The target here, a PPOX class probable F420-dependent enzyme from Actinomycetes, poses a mixed chemical problem. Its binding site carries several positive charges, on Arg53, Arg55, Arg114 and Arg116, among greasy or aromatic surfaces such as Val34, Ala35, Trp37, Ile105, Tyr109 and Pro110, with the acidic Glu111 close by. A binder has to answer the charges and cover the greasy surfaces at once. Everything below, structures and outcomes alike, is computed; nothing has been measured.

The target sequence: MPKPPVSEPVAELLAKANPATITTLRKDGTPVSVATWYLWQNGQVLVNMDVSRKRLEHMRRDPRVALTVLDSDGWYRHVSLQGRVARLYTDGDLTDIDRLARHYIGKQYPERSRGRVSALIDIDQWFAWGIDD

The binder is a nanobody, and residues are numbered sequentially along each chain. It starts as: QVQLVESGGGLVQAGGSLRLSCAASGIIEAIYGIGWYRQAPGKERELVAGITSKDGSTYYADSVKGRFTISRDNAKNTVYLQMNSLKPEDTAVYYCAAISLPDLQPGYWGQGTQVTVSS

The two are predicted to dock like this:
């Protein structure tokens, strides 16, 4: 799998509000995948989750993650990302979840009172189908 | 904030029926759907039925398929679980949960309602 940076066409795809999954690891190494919003920014992936999510515990223990990003216009175009959590931090003013919400649903995130955590993910390797030519 | 209140649990003989209700209030725009979960003593909470807010698509666990029916009344912001042909193994605390964005996971839970099926 190619190393960073991703190609320009892949970066353009990643900039869209695409369906995506994120995979994290339990203590025993079992992979767990869930749906997620993400932002592609400065060669990193930003994700954001409620403080109660089990995958936050996974990330704190083991920073290895994988993402699959499916083109919103046709899933035969897609990107696999292997990476690691570089930072976990409290989204105390809800700025990050609001950026994600504006990107995906066109408005700020409706829930204002629950704690949220952002993860910045560095990309180690990537692979794309149907994009690079 | 989303608040969920379950009702309709109780004691019933095997083969009987119950209808559970889940009344939702608060910021419902954050909700992708409602799931009914159950937890028997010493077991993990398991999803038994779900219904999406946008198009009403439904899900049923294999163990309840054909016996349970999930439905909703949008005017009342209420989701129902009709439980027919009840078996002793259906005995559990039943919870409704609001499935939230961005990760389509349970984000809000009710307090639960006990269902007990006697043999």
């Amino acid at each position: 799998m190619p190393k960073p940076p991703v190609s320009e066409p892949v970066a353009e795809l990643l900039a869209k509000a695409n369906p995506a999954t994120i995979t994290t690891l339990r203590k025993d190494g079992t992979p767990v995948s869930v749906a997620t919003w993400y932002l592609w920014q400065n060669g990193q992936v930003l994700v954001n989750m409620d403080v109660s999510r089990k995958r936050l515990e996974h990330m704190r223990r083991d920073p290895r993650v994988a993402l699959t990003v499916l083109d919103s216009d046709g899933w035969y175009r897609h990107v696999s990302l292997q990476g690691r959590v570089a930072r976990l931090y409290t989204d105390g003013d809800l700025t990050d979840i609001d950026r994600l919400a504006r990107h995906y649903i066109g408005k700020q995130y409706p829930e204002r009172s629950r704690g949220r955590v952002s993860a910045l993910i560095d990309i180690d390797q990537w692979f794309a189908w149907g994009i690079d030519d | 904030q989303v608040q969920l209140v379950e009702s309709g649990g109780g004691l019933v003989q095997a083969g009987g029926s119950l209808r559970l209700s889940c009344a939702a209030s608060g910021i419902i725009e954050a909700i992708y759907g409602i799931g009914w979960y159950r937890q028997a003593p010493g077991k993990e909470r398991e999803l038994v039925a779900g219904i999406t807010s946008k198009d009403g698509s439904t899900y049923y666990a294999d163990s309840v398929k054909g016996r349970f029916t999930i439905s909703r009344d949008n005017a009342k912001n209420t989701v129902y679980l009709q439980m027919n042909s009840l078996k002793p193994e259906d005995t559990a605390v039943y919870y409704c949960a609001a499935i939230s964005l961005p990760d389509l996971q349970p984000g809000y839970w009710g307090q639960g309602t006990q269902v007990t099926v006697s043999s």

This starting design is the first baseline. Its CDR3 does most of the work. Leu101 and Pro102 lie against Trp37, Asp103 forms salt bridges with Arg53 and Arg55, and Leu104 covers Ala35. The backbones of Gln105 and Pro106 hydrogen-bond to Arg53, and that of Gly107 to Arg114. Tyr108 hydrogen-bonds to Glu111 and rests on Arg114. In CDR1, Ile27 and Ala30 touch Pro110. Each mutant below is compared with the baseline of its moment.

Is Pro106Gln/Tyr108His, a double change in CDR3, likely to strengthen binding?

Result: No, it probably weakens it, and the predicted loss is large. The baseline stays. In the baseline, the backbone of Pro106 hydrogen-bonds to Arg53, while Tyr108 bonds to Glu111 and lies on Arg114. The mutant cannot be placed reliably, so its own contacts are unknown. Histidine has a smaller ring than tyrosine and may cover Arg114 less well, but the pair does not show which change does the harm.

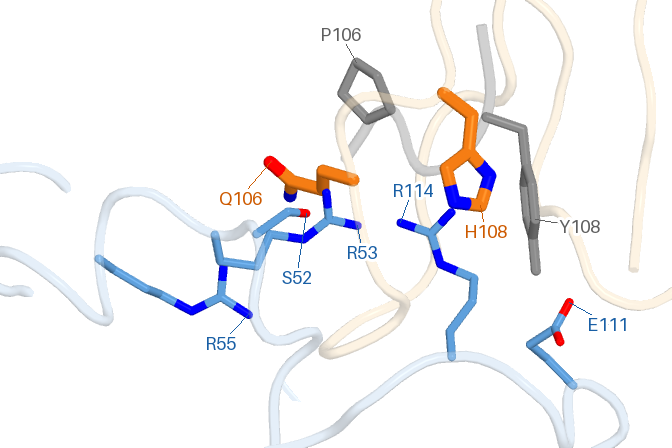
Tyr108His and Pro106Gln laid onto the earlier design's pose, with old side chains gray, new ones orange, and target residues including Arg53, Glu111 and Arg114 blue. Dashes in these pictures mark polar contacts in a single prediction; some don't hold up in repeat predictions, and the text doesn't count them.

How would you describe the impact of Asp103Phe/Tyr108Phe, also in CDR3, on binding?

Result: Negative, most likely, and by a large margin. The baseline stays. Asp103 normally forms salt bridges with the target's Arg53 and Arg55. Phenylalanine has no charge to offer them, which probably contributes to the loss. The model gives no dependable pose, and Tyr108 changes at the same time, so the blame cannot be divided.

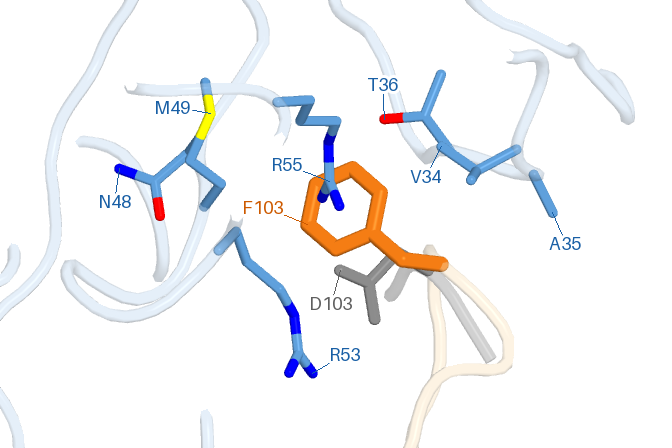
Asp103Phe laid onto the earlier design's pose, with target residues including Arg53, Arg55 and Val34.

Characterise the effect of Tyr32Phe/Gln105Glu, one change in CDR1 and one in CDR3, on binding to the target.

Result: Unfavourable: binding is predicted to suffer badly. The baseline stays. Tyr32 has no steady contact with the target, and Gln105 hydrogen-bonds to Arg53 through its backbone. Once again the mutant's pose is too uncertain to read. A glutamate near an arginine looks reasonable on charge alone, so the contacts do not explain this result.

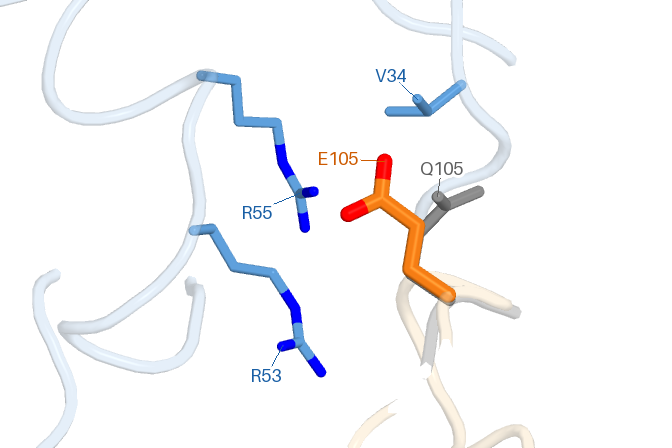
Gln105Glu, with the target's Val34, Arg53 and Arg55.

Would you expect Gly33Ala/Gly107Thr, in CDR1 and CDR3, to loosen this binder's hold on the target?

Result: No, the model expects it to tighten, and the mutant becomes the new baseline. Residue 33 has no steady target contact before or after. At 107, glycine's backbone hydrogen bond to Arg114 gives way to a threonine that hydrogen-bonds to Arg53 and rests against Arg114. Threonine brings a polar side chain where glycine has none, a plausible source of the gain, although Ala33 is not tested separately. Nearby, Asp103 and Gln105 now also touch Arg53, while Leu104 leaves Ala35 and Pro102 shifts from Tyr109 to Thr36.

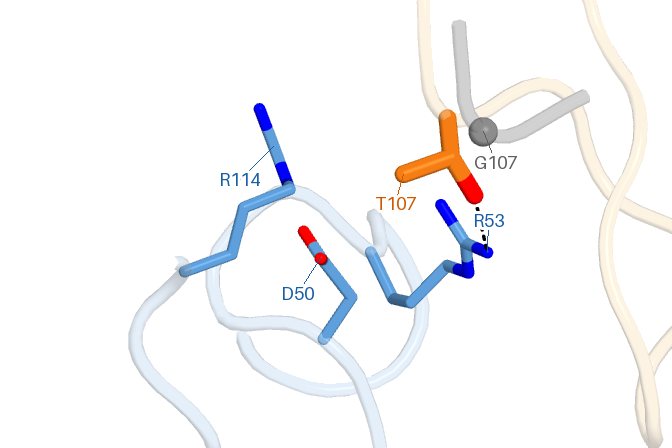
Gly107Thr, with the target's Asp50, Arg53 and Arg114.

What's the binding outcome of Pro102Leu, a single change in CDR3?

Result: A reduction, by prediction. The baseline stays. Pro102 sits against Thr36 and Trp37. Leucine covers Trp37, Ile97 and Tyr109, and its backbone pairs with that of Trp37. Leu104 regains Ala35 as well, but Leu101 loses its backbone hydrogen bond to Tyr109 and Asp103 no longer lies against Arg53. With contacts both won and lost, the tally does not explain the weaker prediction.

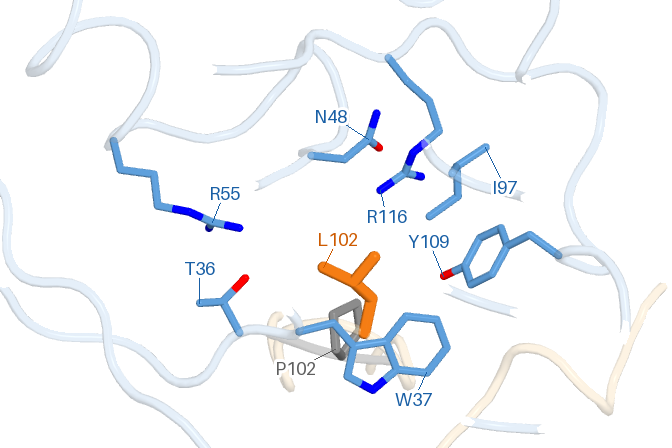
Pro102Leu, with target residues including Trp37, Ile97 and Tyr109.

Is Leu101Phe/Asp103Gln, two changes in CDR3, likely to strengthen binding?

Result: No, it probably weakens it, and severely. The baseline stays. Leu101 rests on Trp37 and bonds to Tyr109 through its backbone; Asp103 holds its salt bridges to Arg53 and Arg55. Glutamine is polar but uncharged, so it cannot replace those salt bridges, a likely part of the loss. The share due to Phe101 is unknown, and the complex is not confidently modelled.

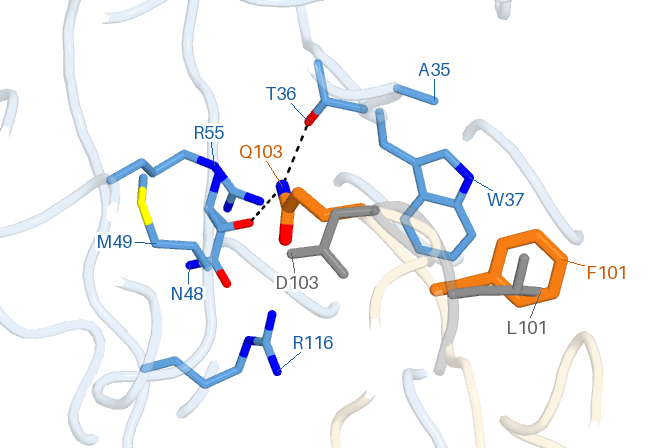
Asp103Gln and Leu101Phe, with target residues including Ala35, Trp37 and Arg55.

How would you describe the impact of Pro102Phe/Tyr108Arg, again within CDR3, on binding?

Result: Negative, most likely, with a large predicted drop. The baseline stays. Pro102 touches Thr36 and Trp37, while Tyr108 hydrogen-bonds to Glu111 and lies over both Glu111 and Arg114. Arginine would bring a second positive charge towards Arg114, which may repel it. That remains a guess, because the pose is unreliable and the large Phe102 arrives in the same mutant.

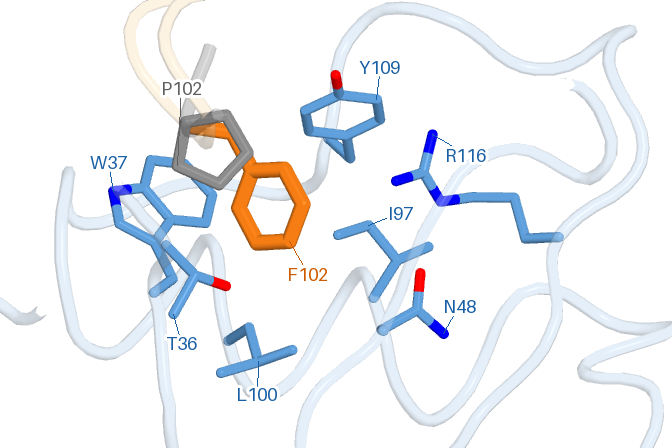
Pro102Phe, with target residues including Trp37, Ile97 and Tyr109.

Characterise the effect of Pro106Asp/Tyr108Phe, in CDR3, on binding to the target.

Result: Unfavourable: a large loss of binding is predicted. The baseline stays. Pro106 contributes a backbone hydrogen bond to Arg53, and Tyr108 a hydrogen bond to Glu111. Phenylalanine lacks tyrosine's hydroxyl, so the bond to Glu111 is probably lost. How much Asp106 adds is unclear: no trustworthy pose emerges, and the two changes are not separated.

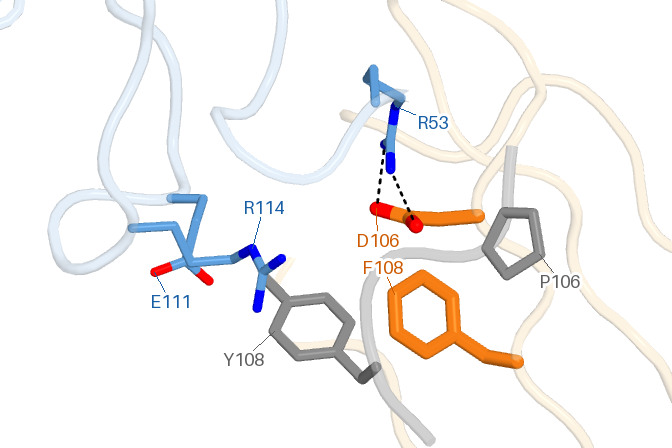
Pro106Asp and Tyr108Phe, with the target's Arg53, Glu111 and Arg114.

Would you expect Ala30His, a single change in CDR1, to loosen this binder's hold on the target?

Result: No, it is predicted to tighten it, and His30 joins the baseline. Ala30 only grazes Pro110. Histidine reaches across Tyr109, Pro110 and Glu111, and its larger, polar ring probably suits this mixed patch better than a methyl group does. Elsewhere, Glu29 gains a salt bridge with Lys107 and Leu104 returns to Ala35, while Pro102 loses touch with Thr36. Because nothing else is changed, the gain belongs to this substitution.

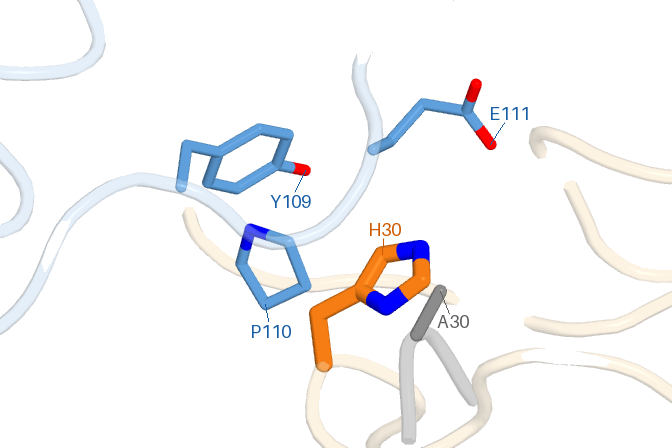
Ala30His, with the target's Tyr109, Pro110 and Glu111.

What's the binding outcome of His30Ser/Pro106Leu, in CDR1 and CDR3?

Result: A reduction, predicted to be large. The baseline stays. His30 covers Tyr109, Pro110 and Glu111, and the backbone of Pro106 bonds to Arg53. Serine is much smaller than histidine and probably covers less of that patch. Leu106 may matter just as much; the pair cannot tell, and the model does not settle on a pose.

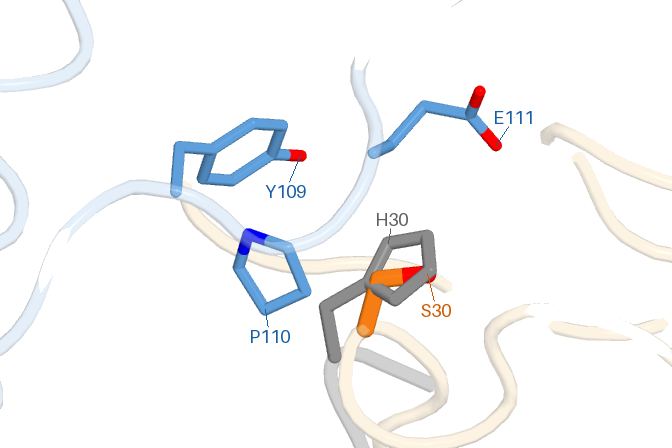
His30Ser, with the target's Tyr109, Pro110 and Glu111.

Is Pro102Gly/Tyr108Phe, two changes in CDR3, likely to strengthen binding?

Result: No, it probably weakens it. The baseline stays. This time the contacts can be read. Gly102 makes backbone hydrogen bonds to Thr36 and Trp37 but gives up proline's cover of Trp37 and Tyr109. Phe108 still lies against Glu111 and Arg114, yet the hydrogen bond to Glu111 is gone, as expected without a hydroxyl. Asp103 also loses its salt bridge with Arg55, turning to Met49 and the backbone of Asp50, while Gln1 gains a hydrogen bond to Ser113. Which change costs more is not resolved.

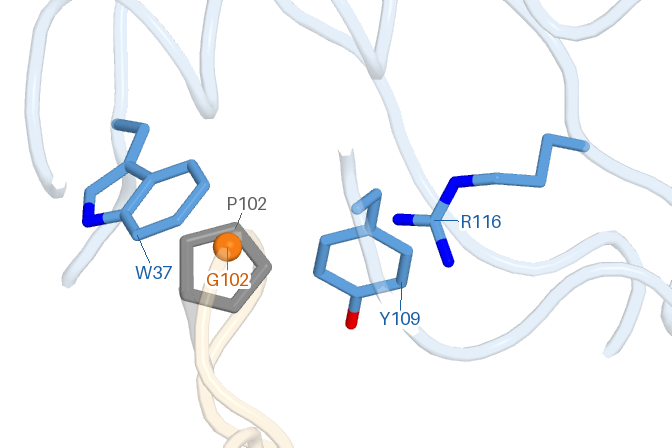
Pro102Gly, with the target's Trp37, Tyr109 and Arg116.

How would you describe the impact of Gln105Phe, a single change in CDR3, on binding?

Result: Negative, most likely, and strongly so. The baseline stays. Gln105 touches Arg53 and hydrogen-bonds to it through its backbone. Phenylalanine still touches Arg53 and adds Val34, but the backbone bond disappears. The extra greasy contact apparently does not repay that loss, even with Ile27 now reaching Pro110.

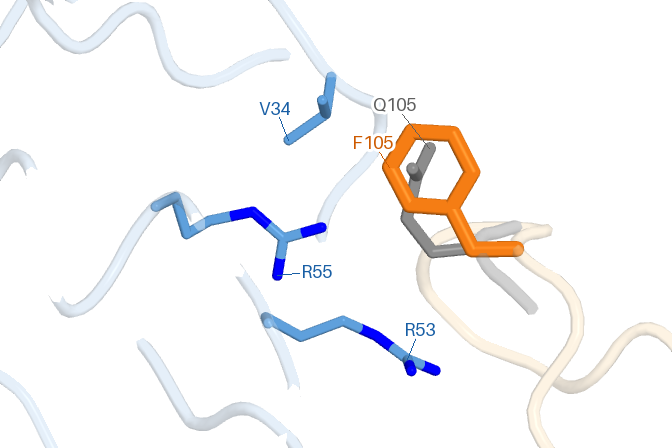
Gln105Phe, with the target's Val34, Arg53 and Arg55.

Characterise the effect of Leu101Met/Pro102Glu, neighbouring changes in CDR3, on binding to the target.

Result: Favourable: binding is predicted to improve, and both changes enter the baseline. Met101 stays on Trp37 and adds Ile105, though the backbone bond to Tyr109 is lost. Glu102 keeps contact with Trp37 and Tyr109, hydrogen-bonds to Tyr109, pairs backbone to backbone with Trp37 and forms a salt bridge with Arg116. Gln105 also reaches Val34. A negative charge facing Arg116 is the likeliest benefit, but this pair alone cannot prove it.

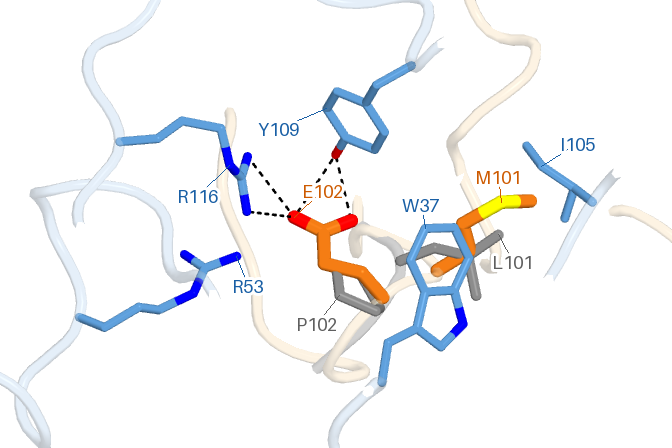
Pro102Glu and Leu101Met, with target residues including Trp37, Ile105, Tyr109 and Arg116.

Would you expect Glu102Asp/Leu104Ile, in CDR3, to loosen this binder's hold on the target?

Result: No, the hold is predicted to stay about the same. The baseline stays. Asp102 keeps every contact of Glu102, including the salt bridge with Arg116, and Ile104 covers Ala35 just as Leu104 does. Each change preserves the character of the side chain, acidic in one case and greasy in the other, which fits the flat result.

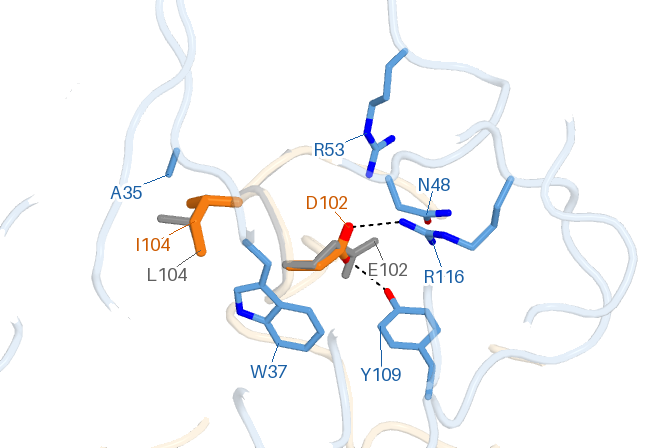
Glu102Asp and Leu104Ile, with target residues including Ala35, Trp37, Tyr109 and Arg116.

What's the binding outcome of Glu102Leu, a single change in CDR3?

Result: A reduction, and a large one by prediction. The baseline stays. Leucine keeps the backbone pairing with Trp37 and touches Trp37 and Ile97, but the salt bridge with Arg116 and the hydrogen bond to Tyr109 vanish. Glu29 also leaves Pro110, and Gln105 loses its backbone bond to Arg53. With only residue 102 changed, the result supports the value of an acid here.

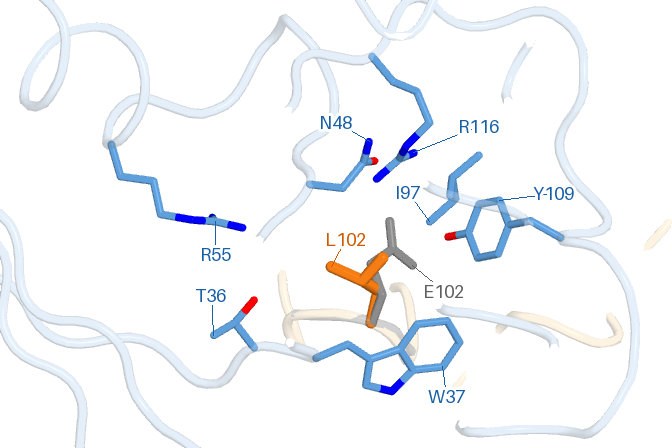
Glu102Leu, with target residues including Trp37, Ile97, Tyr109 and Arg116.

Is Met101Phe/Glu102Tyr, in CDR3, likely to strengthen binding?

Result: No, it probably weakens it, by a wide margin. The baseline stays. Phe101 keeps only a faint contact with Trp37 and loses Ile105. Tyr102 touches Trp37, Asn48, Ile97 and Tyr109 and hydrogen-bonds to the backbone of Asn48, but it has no negative charge for Arg116. That missing charge is a reasonable partial cause, with the poorer fit of Phe101 not separated from it.

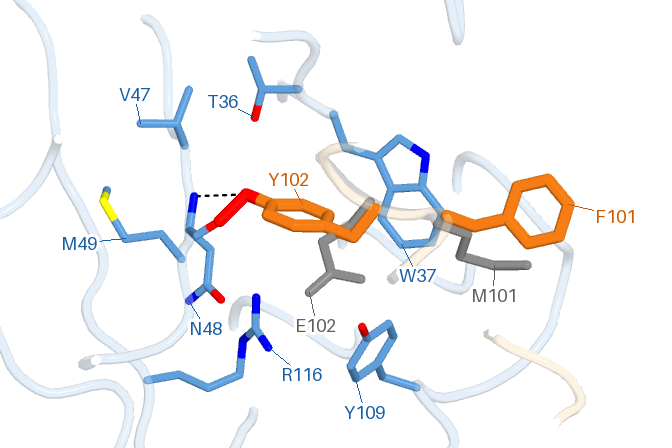
Glu102Tyr and Met101Phe, with target residues including Trp37, Asn48, Tyr109 and Arg116.

How would you describe the impact of Glu102Asp/Gln105Glu, in CDR3, on binding?

Result: Negligible, most likely. The baseline stays. Asp102 again keeps all of Glu102's contacts. Glu105 keeps the backbone hydrogen bond to Arg53 and still touches that residue, though it lets go of Val34. Preserving the acid at 102 and the backbone bond at 105 probably explains why little changes.

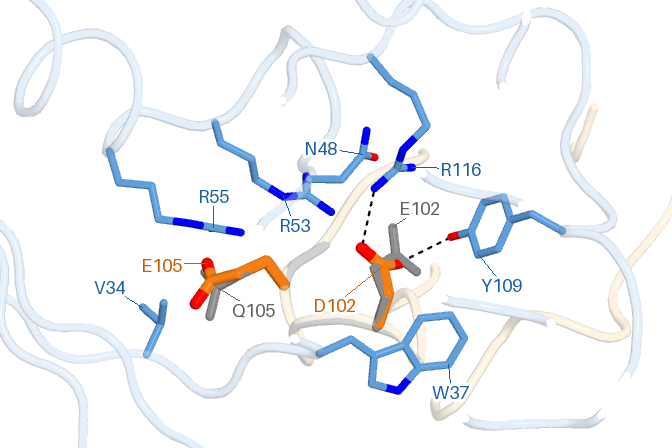
Glu102Asp and Gln105Glu, with target residues including Val34, Arg53, Tyr109 and Arg116.

The best design overall is therefore the baseline set by Leu101Met/Pro102Glu, which also carries Gly33Ala, Gly107Thr and Ala30His. It is predicted to bind far better than the starting design. Its sequence: QVQLVESGGGLVQAGGSLRLSCAASGIIEHIYAIGWYRQAPGKERELVAGITSKDGSTYYADSVKGRFTISRDNAKNTVYLQMNSLKPEDTAVYYCAAISMEDLQPTYWGQGTQVTVSS

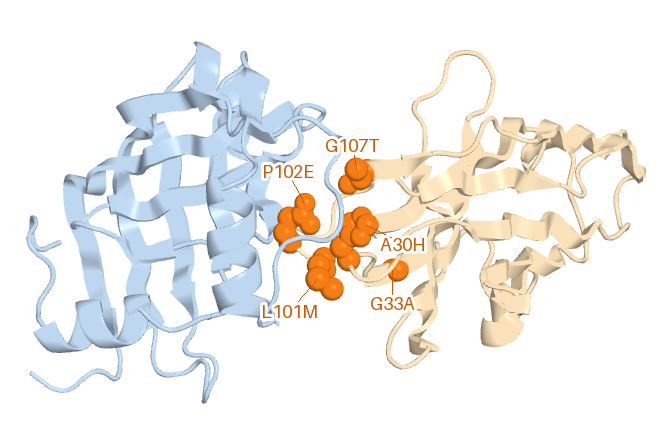
The whole final complex, target pale blue and binder pale orange, with the side chains that differ from the start as orange spheres.

What do the predictions favor against this target? Above all, acids facing its arginines. Position 102 wants glutamate or aspartate, for Arg116; leucine there is clearly worse, and tyrosine also fails, though in a pair. Position 103 is best left as aspartate, for Arg53 and Arg55; phenylalanine and glutamine both accompany large losses, again in pairs.

Position 30 favors histidine, which covers Tyr109, Pro110 and Glu111. Position 101 suits a flexible greasy side chain, leucine or methionine, against Trp37; phenylalanine appears only in failing pairs. At 104, leucine and isoleucine both serve to cover Ala35.

Position 105 needs its backbone bond to Arg53, and phenylalanine should be avoided. Glutamate is an open case, harmless in one pair and part of a large loss in another. Proline at 106 is safest kept, since every replacement comes with a large loss, though never alone. Threonine at 107 is a promising partner for Arg53 and Arg114, and tyrosine at 108 for Glu111 and Arg114; histidine, phenylalanine and arginine at 108 all appear in weaker mutants, but always beside another change.

The broader caution is that added greasy contact does not make up for a lost salt bridge or backbone hydrogen bond in these predictions.